# Substitutions in an antibody Fv against a Luteitalea histidine kinase domain

A phenylalanine, the only one in its chain, sat beside a histidine at one end of a largely helical site. The target was the signal transduction histidine kinase dimerisation/phosphoacceptor domain-containing protein from Luteitalea, or possibly one domain of it. All structures and binding effects described here were computed, not measured.

Target sequence: MTDLGPLAELFHRLNNHLGIVLVNAELIETRCPDAGTRTRAADVVQAAVSALDAVKEIRRQLPEGLLDSR

Starting Fv: VH: QVQLVQSGGGVVQPRRSLRLSCAASGFPVPEYRVHWVRQAPGKGLEWVAVISGGRSWTYYADSVKGRFTVSRDNSKNTLYLQMNSLRAEDTSVYYCARMGYEPPTHDGIKIWLDTWGQGTLVTVSS VL: QPVLTQPPSASGSPGQRVTISCSGSSSDSDGSDVNWYQQLPGTAPKLLIYSNSHRDSGVPDRFSGSKSGTSASLAISGLQSEDEAVYYCAANDWWSLIKTVFGGGTKLTVL

Numbering is sequential along each chain; antibody residues carry VH or VL, and unmarked residues are the target's. At the start, VL W94 and VL W95 lay against that phenylalanine, F11, while CDR-H3 covered I20, V23 and L27. Salt bridges joined VH E31 to R31, VH R33 to E26 and VL D28 to R59.

1. The predicted outcome of VH G53P was no real change in binding. The CDR-H2 glycine had only grazed T30, whereas proline rested against both E26 and T30. The added contact brought no evident benefit, and the starting design remained the incumbent.

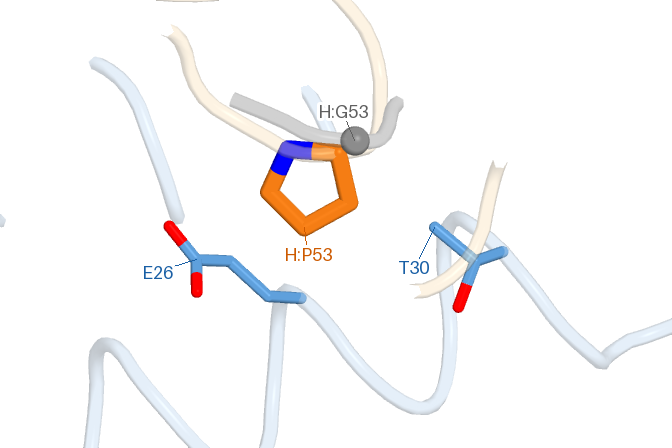
VH G53P beside target E26 and T30, with the old residue in gray, the new in orange and the target's in blue. Throughout, dashed lines are the polar contacts of just the one model drawn; a bond that most other predictions lack is treated as absent in the text.

2. For VH P30I/R33N, the computed change in binding was a large decrease. In CDR-H1, the proline had brushed T30 and the arginine had paired with E26; the variant could not be placed reliably on the target. Losing the salt bridge was a plausible cause, although the proline may also have shaped the loop.

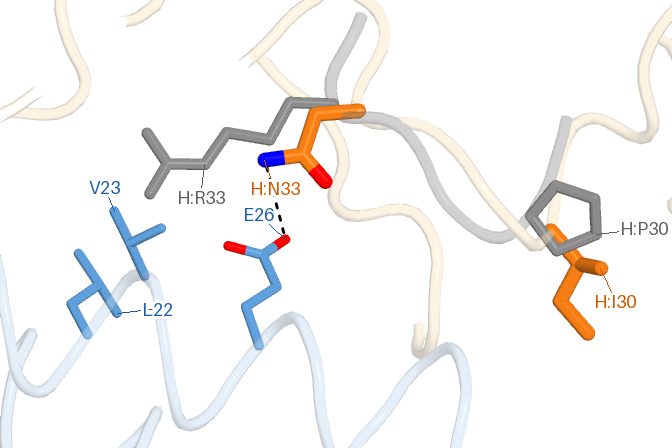
VH P30I/R33N with target L22, V23 and E26.

3. With VL L97A/I98T applied, binding was predicted to hold about steady. In CDR-L3, alanine gave up the leucine's packing against N15 and L52 and just reached G19, while threonine traded a faint contact with V49 for one with L22. The VL D28 salt bridge and a VL W94 backbone hydrogen bond to N15 also went, perhaps offset by VL K99 parting from the like-charged K56.

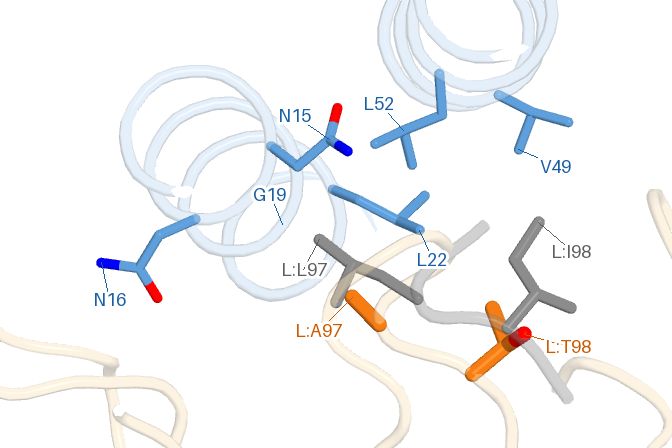
VL L97A/I98T with target N15, G19, L22, V49 and L52.

4. Modelling VH P103I with VL G31Y gave improved binding. The CDR-L1 glycine had scarcely met H12, but tyrosine packed against both H12 and L4. In CDR-H3, isoleucine brushed L27 where proline had made no lasting contact, and VH I109 settled onto I20. Extra buried surface probably helped, though neither substitution could be credited alone. This variant became the incumbent.

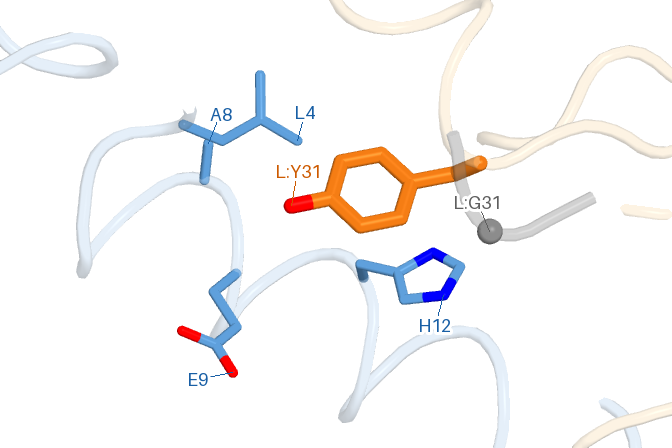
VL G31Y with target L4, A8, E9 and H12.

5. The predicted outcome of VH R33E/W57Y was a severe loss of binding. Arginine had paired with E26, and the CDR-H2 tryptophan had covered E26, V45 and V49; no dependable arrangement emerged for the variant. A carboxylate facing E26 should be repelled, but the smaller aromatic ring may have contributed too.

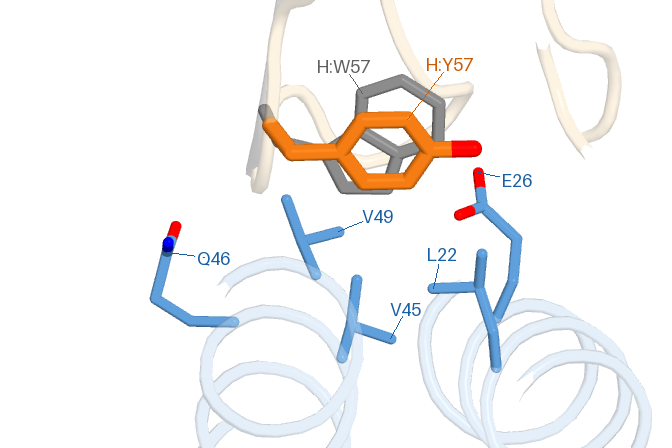
VH W57Y with target L22, E26, V45, Q46 and V49.

6. For VL K99R, the computed change in binding was negligible. Like lysine, arginine held a positive charge in CDR-L3 close to K56, so any repulsion presumably persisted. VL Y31 slipped off L4 at no apparent cost.

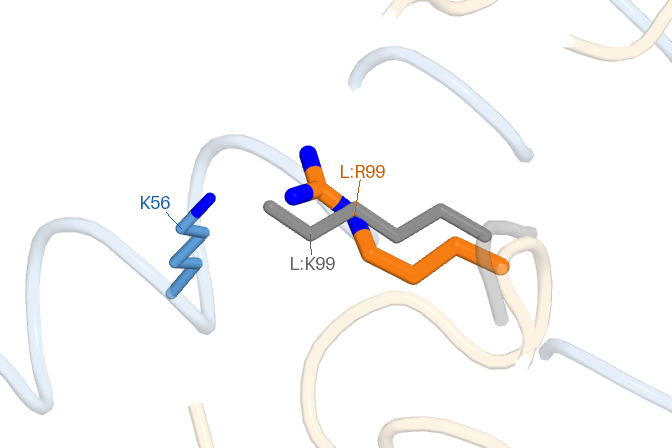
VL K99R beside target K56.

7. With VL D28Q/W95Q in place, binding was expected to be roughly maintained. The CDR-L1 salt bridge to R59 became a hydrogen bond. In CDR-L3, glutamine still lay against R59 but lost the tryptophan's contacts with F11 and V55 and its backbone hydrogen bond to N15; VL Y31 also left L4. This end of the interface seemed more forgiving than its contacts suggested.

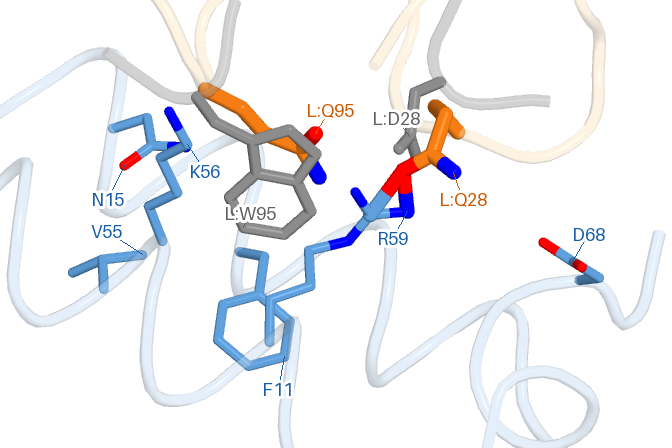
VL D28Q/W95Q with target F11, N15, V55 and R59.

8. Modelling VH Y59P gave impaired binding. The CDR-H2 tyrosine had hydrogen-bonded to D53, and proline made no stable contact. VH W57 also lost its packing against E26, and VL W95 its backbone bond to N15. Proline restricts the backbone and lacks an amide hydrogen, so the damage may have spread beyond the missing side chain.

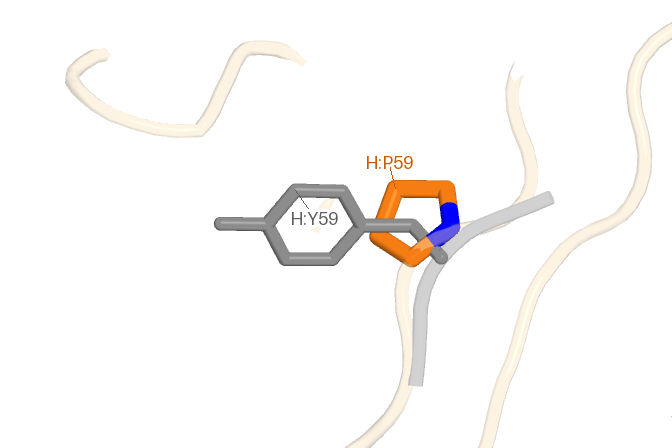
VH Y59P, with the old binder laid onto the new pose and no target residue near enough to draw.

9. The predicted outcome of VL W95G was essentially unchanged binding. Glycine only skimmed N15, L52 and K56, giving up the indole's packing against F11, V55 and R59 and the backbone bond to N15. VL Y31 again left L4. Neighbouring VL W94 picked up R59, which may have compensated.

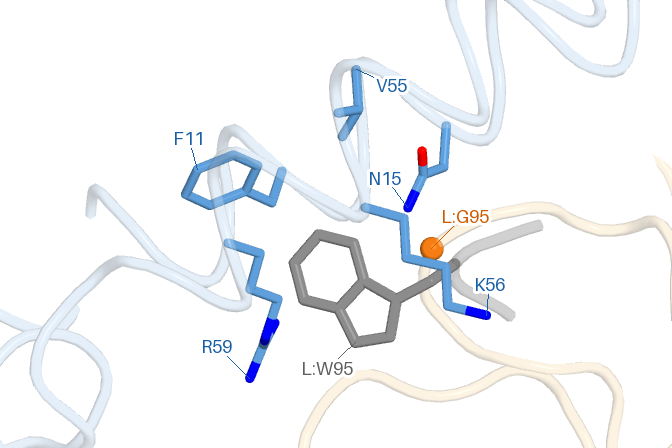
VL W95G with target F11, N15, V55, K56 and R59.

10. For VH G53P with VL D30S, the computed change in binding was minimal. Proline leaned on E26 in place of glycine's light touch on T30, while neither aspartate nor serine in CDR-L1 engaged the target steadily. VH Y59 switched its hydrogen bond from D53 to K56, and VL Y31 lost L4. Variant 4 remained the incumbent.

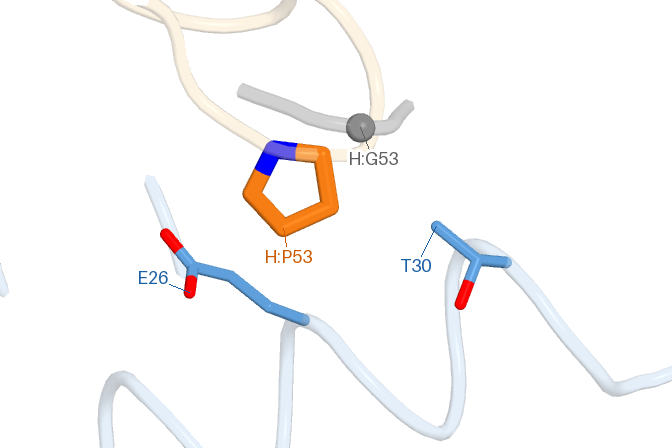
VH G53P with target E26 and T30.

11. With VH V29F applied, binding was predicted to be enhanced. Neither valine nor phenylalanine at this CDR-H1 position made a persistent target contact, so the contacts did not explain the gain. The larger ring might have braced the loop from within. The substitution was carried forward into the new incumbent.

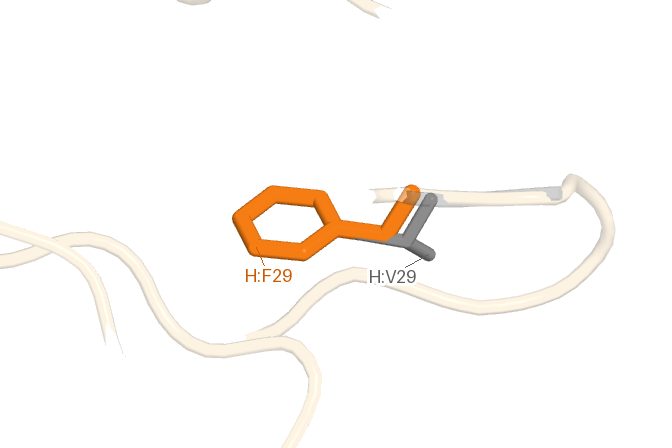
VH V29F, with no target residue close enough to be drawn.

12. Modelling VH R33H with VL W94L gave greatly impaired binding. Arginine had bridged to E26, while the CDR-L3 tryptophan had packed against F11 and H12 and made hydrogen bonds to H12 and, through the backbone, N15. The variant had no trustworthy placement. Histidine, shorter and mostly neutral, was probably a poor partner for E26, though losing the indole could also have mattered.

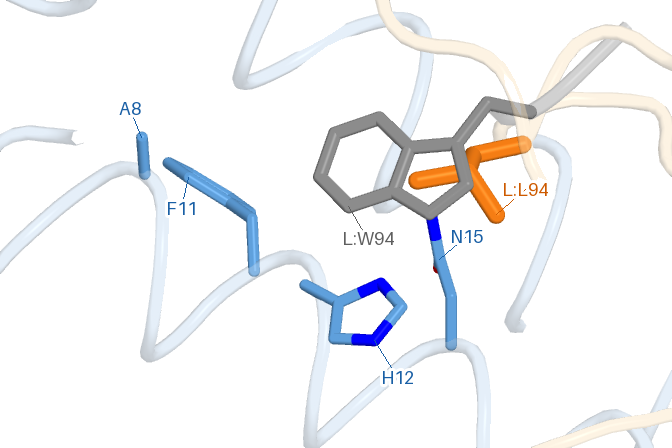
VL W94L with target A8, F11, H12 and N15, the variant laid onto the earlier design's pose.

13. The predicted outcome of VH Y59N with VL D93Y was no appreciable change in binding. VH Y59 only grazed D53 in this incumbent, and asparagine found no steady partner. In CDR-L3, a salt bridge to K56 gave way to a glancing contact with N15. Also lost were the VH S56 hydrogen bond to E29 and the packing of VH P104 against V23 and VL L97 against N15. The contacts left this tolerance unexplained, but it hinted that variant 8 had suffered from proline itself.

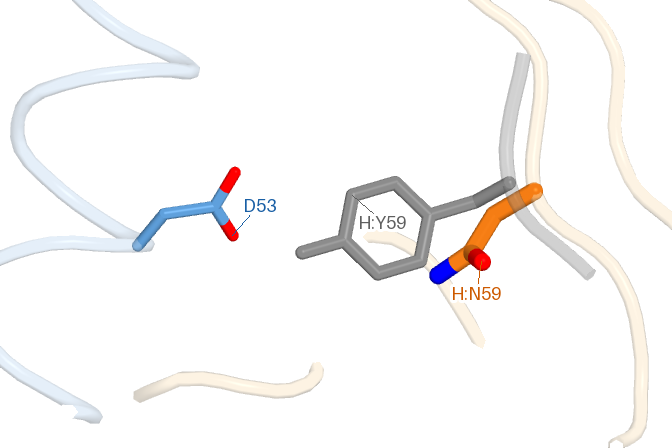
VH Y59N beside target D53.

14. For VH P30G/P104A, computed binding stayed about level. Glycine brushed T30 as the CDR-H1 proline had, which pointed further towards the arginine's loss in variant 2. In CDR-H3, alanine hardly reached I20 where proline had covered I20 and V23, but VH I103 moved onto V23, possibly making up the difference.

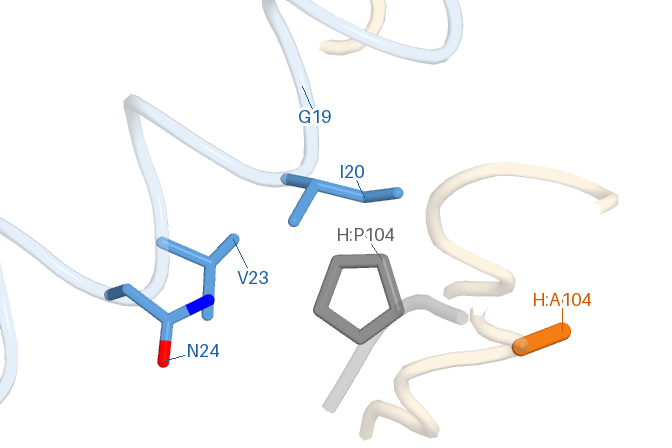
VH P104A with target G19, I20, V23 and N24.

15. With VH P104T and VL I98F applied, binding was predicted to strengthen. The CDR-L3 isoleucine had merely skimmed V49, whereas phenylalanine spread across the hydrophobic patch of L22, V49 and L52. Threonine kept only a light touch on I20 and VH I103 took up V23, much as with alanine, so the ring was the likelier contributor, though untested alone. K56 lost both its packing with VL W95 and its like-charge approach to VL K99. The variant became the incumbent.

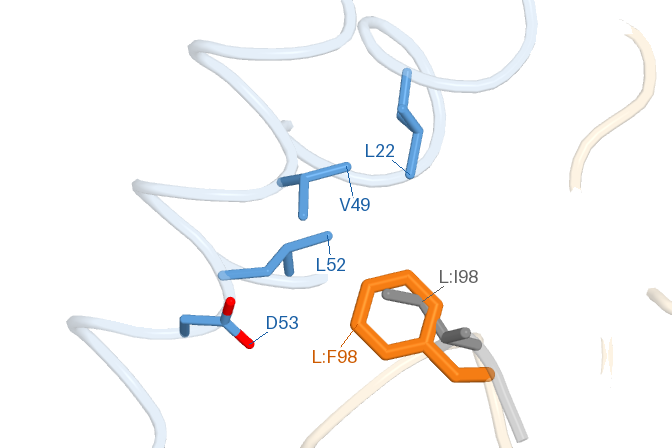
VL I98F with target L22, V49, L52 and D53.

16. Modelling VH S52L with VL W95F gave weaker binding. In CDR-H2, leucine pressed against E26, which serine had only grazed, and VH W57 lost its packing and hydrogen bond there. Phenylalanine lay against K56 and R59, without the tryptophan's contacts to F11, V55 and N15. Since glutamine and glycine had been tolerated in place of VL W95, a nonpolar group crowding E26 seemed the more probable cause.

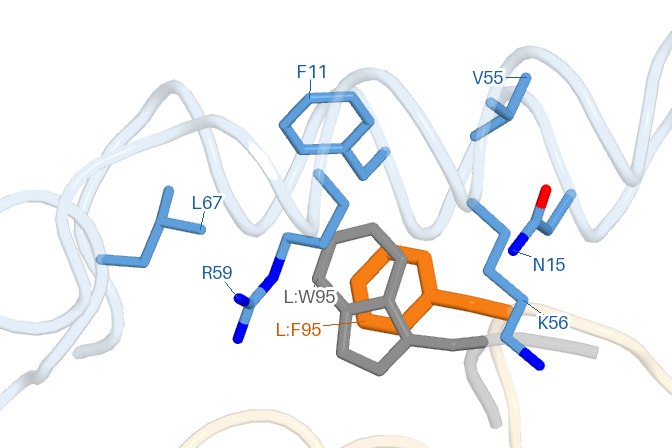
VL W95F with target F11, N15, V55, K56, R59 and L67.

The best design overall was variant 15, carrying VH V29F/P103I/P104T and VL G31Y/I98F. Its predicted binding was far better than the starting design's, with moderate confidence in the modelled interface.

Final Fv: VH: QVQLVQSGGGVVQPRRSLRLSCAASGFPFPEYRVHWVRQAPGKGLEWVAVISGGRSWTYYADSVKGRFTVSRDNSKNTLYLQMNSLRAEDTSVYYCARMGYEITTHDGIKIWLDTWGQGTLVTVSS VL: QPVLTQPPSASGSPGQRVTISCSGSSSDSDYSDVNWYQQLPGTAPKLLIYSNSHRDSGVPDRFSGSKSGTSASLAISGLQSEDEAVYYCAANDWWSLFKTVFGGGTKLTVL

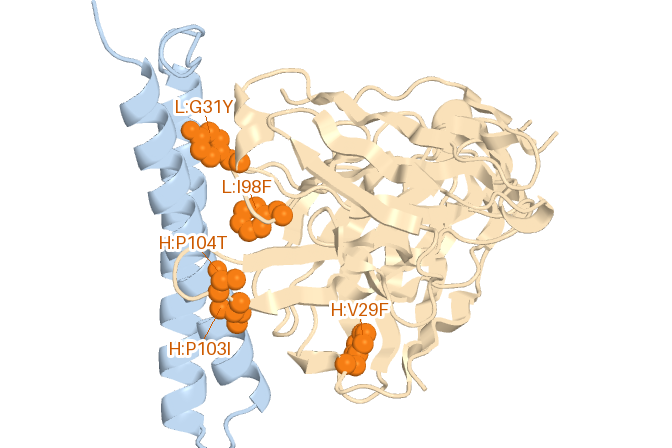
The whole final complex, with the target in pale blue, the binder in pale orange and side chains that differ from the start as orange spheres.

Above all, the predictions favored keeping the partners of target E26: arginine at VH 33 for the salt bridge, and tryptophan at VH 57 for packing and a hydrogen bond. Every variant that replaced the arginine fared far worse, though each carried a second substitution. Gains came with aromatic rings at VL 98, over L22, V49 and L52, and at VL 31, against H12 and finally hydrogen-bonded to E9, each alongside a CDR-H3 change. Phenylalanine at VH 29 helped by itself without steady target contact. Hydrophobic CDR-H3 side chains over I20, V23 and L27, VH E31 opposite R31 and VL W94 on F11 and H12 rounded out the interface, although their individual worth was not isolated. VL W95, for all its contacts, appeared dispensable. The predictions argued against proline at VH 59 and, less certainly, against a short or acidic residue at VH 33 or a bulky nonpolar one at VH 52.